# Design review: a nanobody against a bacterial cytoplasmic protein

This site on a bacterial cytoplasmic protein poses a problem of mixed chemistry. Its strands present methionine, phenylalanine and tryptophan alongside a lysine, while its loops carry both acidic and basic groups. A binder has to cover nonpolar surface without stranding charges or backbone groups away from water.

Target sequence: MSGHRDPGLDTLLDLDGQMLFVDPEGGHWVKFIVTRVPASPEKPHGLDYSLTLHGPSGERLVGFDNAHPVGRGRRGEPMDHRHRLQTVKPYAYEDAATLLADFWQAVDAVLKERGAL

Starting nanobody: QVQLVESGGGLVQPGGSLRLSCVASGFTFSSYRGLTVGWFRQAPGKEREGLSLIQLGPGGGTSYSDSVKGRFTISRDNAKNTVYLQMNSLKPEDTAVYYCVADGDIGSGTFEYWGQGTQVTVSS

Backbone model:
């Protein structure tokens, strides 16, 4: 199958099922869930993903996902969004490499704020 | 209803070994895609510390904190719906209450389910 180009897609799909501690003392971890799904207006990239950072109580500190509608989720609109602490915003998916870079940047920022790096 | 039941804690000498077990029940396979089980511990006066994680779905993986990498091994027995933590080369600083935890919601990444904990004491 000749491809729709999505730079980094194979790398993102290979992370499915991975969970990694991201600080030396095991107080923070990331979790990746990524699968292919049929493309739809809500998931135009054909992916079902959840990339999350968690703190010591298990609380989600960062999240990039498209598994649930957010705010005024309308039929036919992409469900991509991101979380930072208590804030939720729509997220404009470009490609998998950009998603991963944005996720890691958000993770690094939160870990720095919490003194874990 | 998700339930986690730990066993295998106790008193052990430095350098010794213990195997903790966590029997899980109440999971539905239709929502298990992102189900993660793990082990945390909490020593007196310290924050909870993540030790090891295992994803139970297809393509699952494991992770370890630096403090236990090389000494502890997480594993699973799907037929028994059980996750294990093999703890070797135990040190006094491993003394803590150990909790089995599970992420009950696909994609949430929060550990909503916690066992009651089992005490591990490493002392001569």
């Amino acid at each position: 199958m000749s491809g729709h180009r999505d730079p980094g897609l194979d790398t993102l799909l290979d992370l499915d099922g991975q969970m990694l501690f991201v600080d030396p003392e095991g107080g923070h971890w990331v979790k990746f869930i990524v699968t292919r799904v049929p493309a739809s207006p809500e998931k135009p990239h054909g992916l079902d993903y959840s990339l999350t950072l968690h703190g010591p109580s298990g609380e989600r500190l960062v999240g990039f996902d498209n598994a649930h509608p957010v705010g005024r989720g309308r039929r036919g609109e992409p469900m991509d969004h991101r979380h930072r602490l208590q804030t939720v915003k729509p997220y404009a998916y470009e490609d998998a490499a950009t998603l991963l870079a944005d996720f890691w940047q958000a993770v690094d920022a939160v870990l720095k704020e919490r003194g874990a790096l | 209803q998700v339930q986690l039941v730990e066993s295998g804690g106790g008193l052990v000498q430095p350098g010794g070994s213990l195997r903790l077990s966590c029997v899980a029940s109440g999971f539905t396979f239709s929502s298990y895609r992102g189900l993660t089980v793990g082990w945390f511990r909490q020593a007196p006066g310290k924050e909870r510390e993540g030790l090891s994680l295992i994803q139970l779905g297809p393509g699952g993986g494991t992770s370890y904190s630096d403090s236990v990498k090389g000494r502890f091994t997480i594993s699973r027995d799907n037929a028994k719906n059980t996750v294990y933590l093999q703890m070797n080369s135990l040190k006094p600083e491993d003394t803590a209450v150990y909790y089995c935890v599970a992420d009950g919601d696909i994609g949430s990444g929060t550990f909503e389910y916690w066992g009651q904990g089992t005490q591990v004491t490493v002392s001569s």

Numbering is sequential along each chain and follows no antibody scheme. Residues belong to the binder unless marked as the target's. All structures and binding effects here are computed predictions, untested in the laboratory.

Initially, binder L53 rests against target M19, F21 and W29, a patch also contacted by T36, F40, S65 and F111. R33 forms a salt bridge with target D16, and D103 with target K31. The backbones of G34, G50, G107 and G109 hydrogen-bond to target K31, G26, S50 and H54, respectively.

Each candidate is built from and compared with the template, the best design so far. CDR1, CDR2 and CDR3 are the nanobody's variable loops.

## Candidate 1

Swapping G to N at position 61, D to Q at 105 and T to E at 110 leaves the predicted association about unchanged. In CDR3, E110 gains a salt bridge with target R60, while Q105 and CDR2's N61 only graze the target. The pose shifts, costing S63 its hydrogen bond to target F21 and F111 its packing against target W29. Gains and losses may cancel, and the template stays.

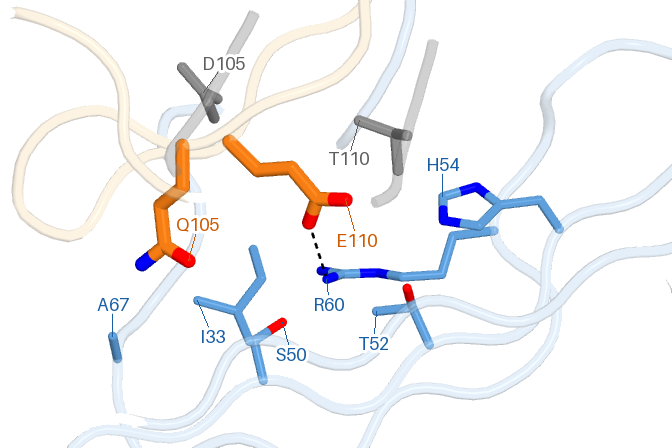
The swaps T to E at 110 and D to Q at 105 near target S50, H54 and R60, with the old binder overlaid on the new pose, old side chains gray, new ones orange and target residues blue. The close-ups each come from a single predicted structure, whose polar contacts are dashed; the text counts only contacts that most of the models share.

## Candidate 2

Consider R to E at position 33, P to L at 58 and S to A at 108. Predicted affinity is essentially level, so the template stands. Reversing the CDR1 charge removes the salt bridge to target D16, and T36 loses its hydrogen bond to target K31. A new bond from the backbone of CDR3's A108 to target H54 may compensate. Position 58, in CDR2, makes no lasting contact either way.

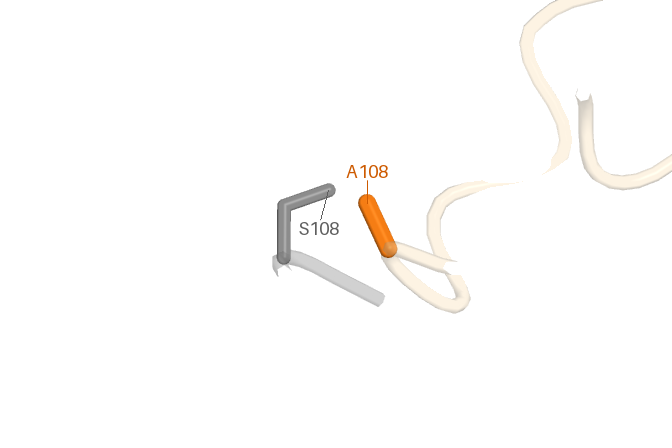
The swap S to A at position 108.

## Candidate 3

If we introduce R to Y at position 33, G to T at 34 and G to V at 109, we see much looser predicted binding. The candidate has no reliable pose and is dropped. Both replaced glycines bond through their backbones in the template, to target K31 and H54, and branched side chains may disturb that geometry. Tyrosine also lacks the charge to pair with target D16.

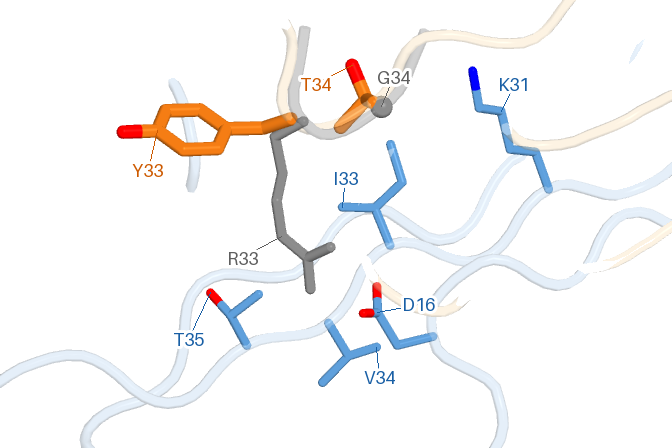
R to Y at 33 and G to T at 34, overlaid on the earlier pose near target D16, K31 and I33.

## Candidate 4

The variant with T to L at position 36 and G to Y at 61 is predicted to lose affinity sharply and is discarded. The template's T36, in CDR1, touches target M19 and hydrogen-bonds to target K31, while G61 skims target G17. Leucine gives up the hydroxyl and both swaps add bulk, but with the pose uncertain, crowding is only a guess.

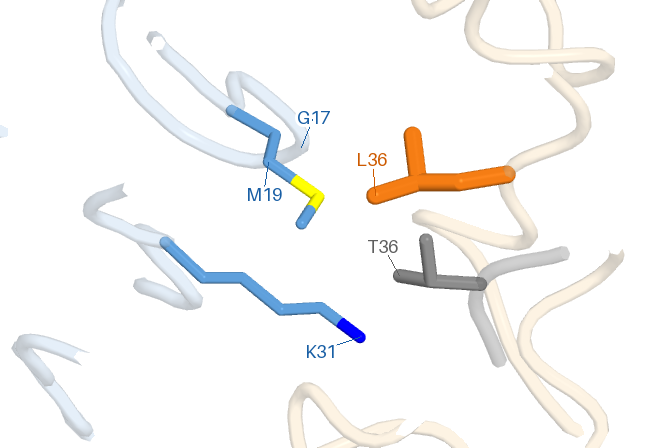
T to L at 36, with target G17, M19 and K31.

## Candidate 5

Swapping L to E at position 35, G to H at 109 and F to W at 111 weakens the predicted association, so the template remains. CDR1's L35 only brushes target K31, and no dependable pose shows whether glutamate reaches that lysine. The larger CDR3 residues may fit poorly where G109 meets target H54 and F111 meets target W29.

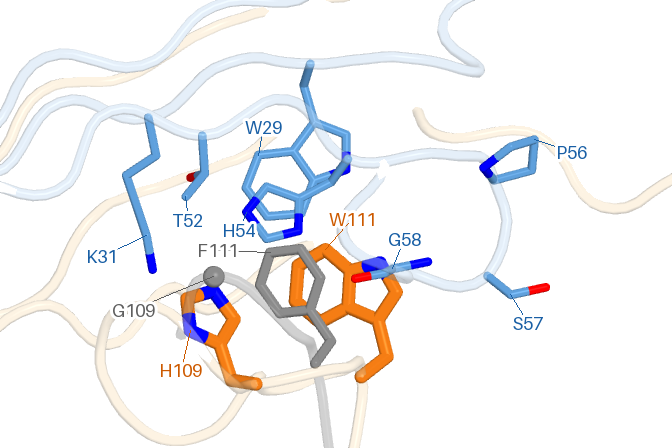
F to W at 111 and G to H at 109, with target W29, K31 and H54.

## Candidate 6

Consider R to W at position 33, L to V at 35 and T to L at 62. Predicted affinity is greatly lowered, and no swap is kept. In the template, L35 and CDR2's T62 make only glancing contact with target K31 and M19. Tryptophan forfeits the salt bridge to target D16, but candidate 2 tolerates that loss. Without a trustworthy pose, the drop remains unexplained.

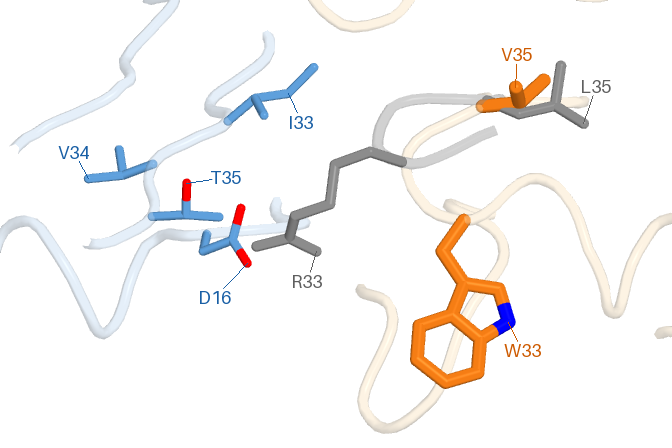
R to W at 33 and L to V at 35, overlaid on the earlier pose near target D16 and I33.

## Candidate 7

With G to Y at position 109 and F to W at 111, we see looser modelled binding and keep the template. As in candidate 5, larger rings replace the residues contacting target H54 and W29, and the pose is unresolved. This stretch of CDR3 may have little spare room, although neither swap is tested alone.

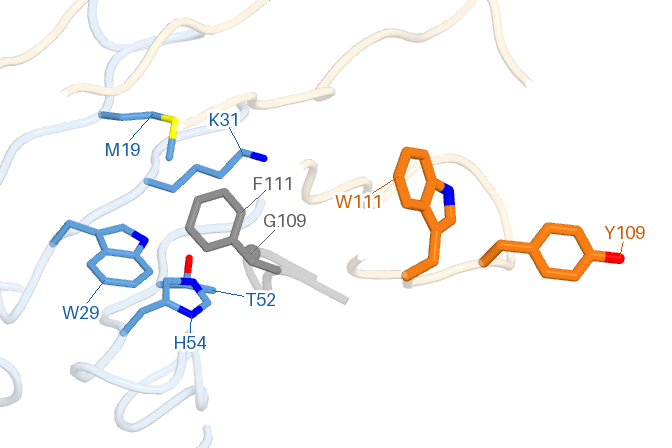
G to Y at 109 and F to W at 111, overlaid on the earlier pose near target W29 and H54.

## Candidate 8

The variant with R to D at position 33, G to I at 109 and T to E at 110 loses predicted affinity and is set aside. Its contacts cannot be assigned reliably. An acid at 33 and glutamate at 110 each appear in earlier neutral candidates, so suspicion falls on isoleucine, which may restrict the backbone that bonds to target H54.

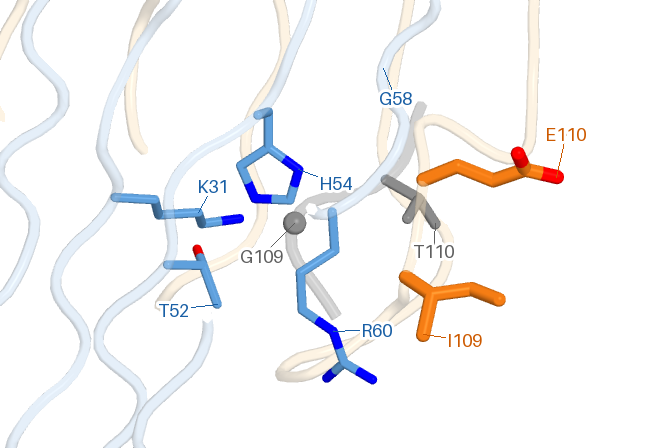
G to I at 109 and T to E at 110, overlaid on the earlier pose near target H54, G58 and R60.

## Candidate 9

Swapping Q to N at position 55, G to N at 61 and T to E at 110 strengthens the predicted association, and this becomes the template. In CDR2, N55 keeps the contact with target G17 and adds a hydrogen bond to its backbone. N61 and E110 turn marginal contacts into packing against target Q18 and G58, respectively.

The shorter amide at 55 plausibly sits better against the target backbone. Candidate 1 shares the other two swaps but also replaces D105, so the comparison does not isolate N55.

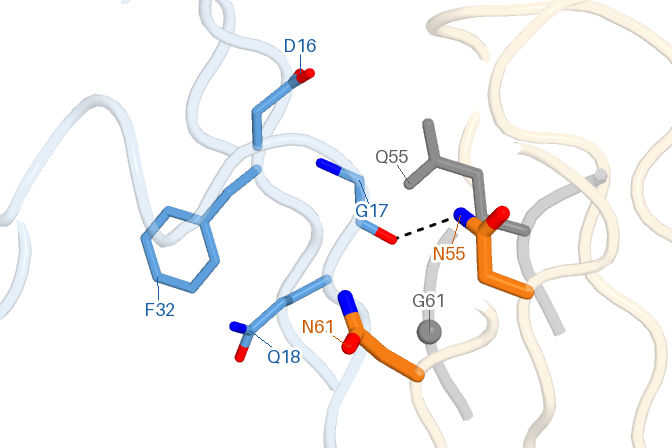
Q to N at 55 and G to N at 61, with target D16, G17 and Q18.

## Candidate 10

Consider T to I at position 36, D to N at 103 and E to D at 112. Predicted affinity falls steeply, and the template is retained. There, T36 lies against target M19, CDR3's D103 pairs with target K31, and E112 has no stable partner. Removing the charge at 103 could be costly in this setting, but no credible pose is available to separate the swaps.

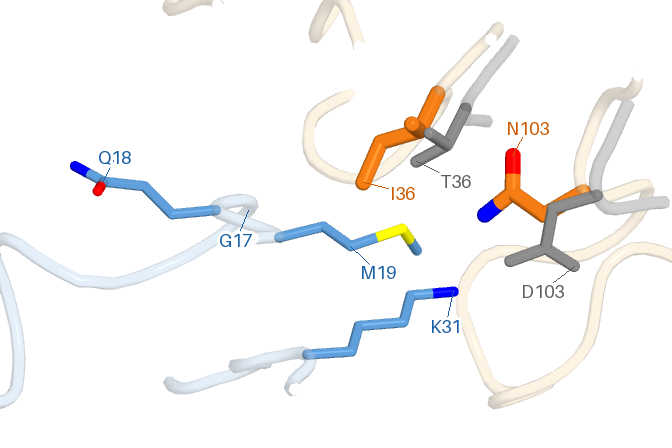
T to I at 36 and D to N at 103, with target G17, M19 and K31.

## Candidate 11

If we introduce R to F at position 33, S to H at 108 and G to S at 109, predicted binding is far looser, and nothing carries forward. The template's R33 pairs with target D16, S108 grazes target H54, and the G109 backbone bonds to target W29 and H54. Lost charge and a more crowded loop may both contribute, though the new contacts are unknown.

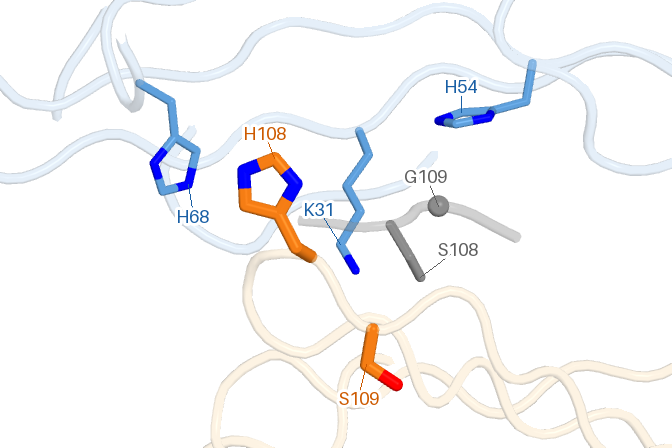
S to H at 108 and G to S at 109, overlaid on the earlier pose near target K31, H54 and H68.

## Candidate 12

The variant with G to D at position 34, T to I at 36 and D to N at 103 gains predicted affinity and becomes the template. The pose shifts. I36 reaches target W29 and K31 as well as M19, extending the nonpolar cover. N103 trades the salt bridge to target K31 for a hydrogen bond and leans on target W29.

D34 gives up the backbone bond to target K31 and meets target I33, despite lying near the like charge of target D16. Framework R48 now contacts target P56, and N61 moves from target Q18 to bond with the target's G17 backbone.

Candidate 10 contains the same swaps at 36 and 103, so their value appears to depend on adding D34, retaining E112, or both.

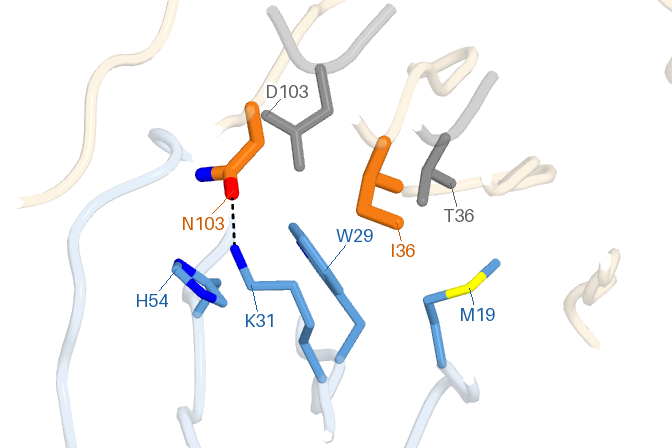
T to I at 36 and D to N at 103, with target M19, W29 and K31.

## Candidate 13

Swapping N to L at position 103 and G to R at 109 greatly weakens the predicted association, so the template holds. Leucine still touches target W29 but cannot hydrogen-bond to target K31, possibly leaving that charge poorly satisfied. G109 only skims target H68 in this template, and arginine finds no steady partner. R48 and E112 lose their packing against target P56 and G58, although E110 gains a salt bridge with target R60.

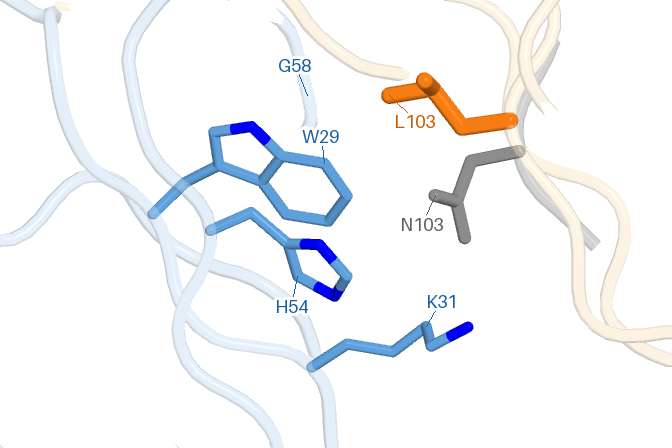
N to L at 103, with target W29, K31 and H54.

## Candidate 14

Consider T to A at position 28 and G to S at 59. Predicted affinity is raised, and both swaps enter the template. Position 28, in CDR1, has no steady contact before or after, and CDR2's S59 gains only a faint touch on target G17. Elsewhere, E110 forms a salt bridge with target R60. The direct contacts do not explain the gain, which may be indirect.

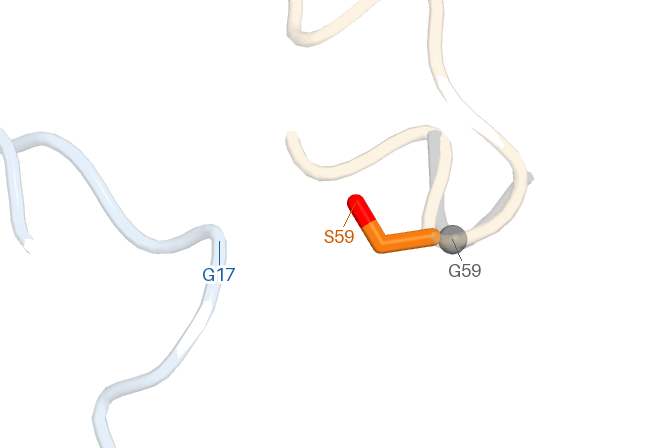
G to S at 59 near target G17, with the old binder overlaid on the new pose.

## Candidate 15

With N to L at position 55, G to N at 107 and F to Q at 111, we see looser predicted binding and keep the template. L55 contacts target G17, M19 and I33 but loses the hydrogen bond to the target's G17 backbone. Neither new CDR3 residue engages the target, and N103 exchanges its bond to target K31 for one to target G58. Extra packing apparently fails to repay the altered polar contacts, though the swaps are not separated.

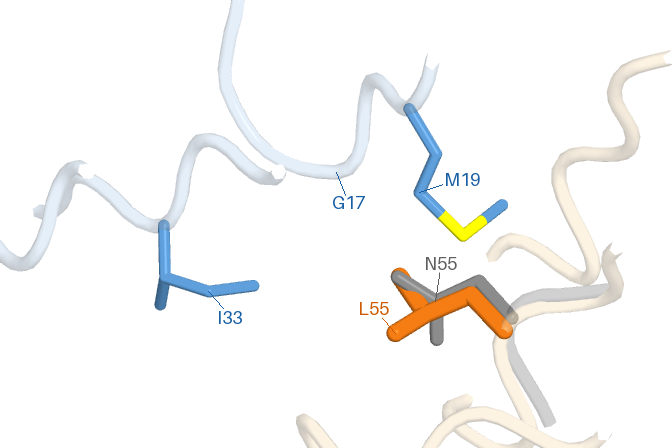
N to L at 55, with target G17, M19 and I33.

## What this target wants

Candidate 14 is the best design, with far stronger predicted binding than the start and a moderately confident interface. It combines the swaps of candidates 9, 12 and 14.

Final sequence: QVQLVESGGGLVQPGGSLRLSCVASGFAFSSYRDLIVGWFRQAPGKEREGLSLINLGPSGNTSYSDSVKGRFTISRDNAKNTVYLQMNSLKPEDTAVYYCVANGDIGSGEFEYWGQGTQVTVSS

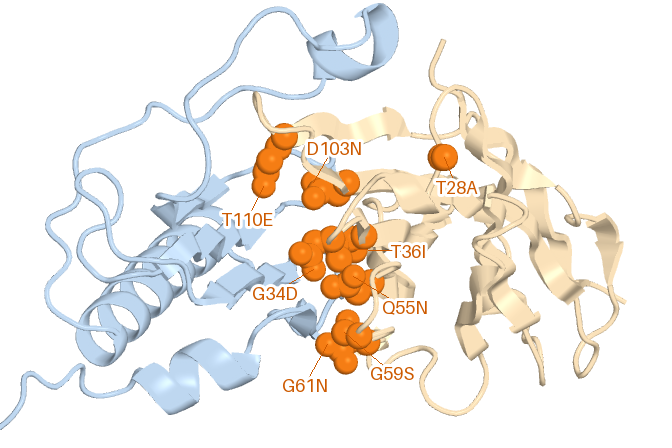
The final complex, with the target pale blue, the binder pale orange and side chains that differ from the start as orange spheres.

The predictions favor aliphatic side chains at 36 and 53, covering the target's M19, F21 and W29 patch. Around them they favor small polar groups: asparagines at 55 and 61 for the backbone of target G17, serine at 63 for that of target M19, and a hydrogen-bonding partner at 103 for target K31. The backbone of G50 pairs with target G26.

In the favored model, R33 pairs with target D16, E110 with target K31 and R60, and D105 with target H68, while E112 and W114 rest against target G58. D34, I36 and N103 are best kept together with E112.

The predictions argue against leucine in place of the amides at 55 and 103, aromatic residues at 33, and any replacement of G109. Every candidate carrying one of these fares worse, though always alongside other swaps, so each warning remains an inference.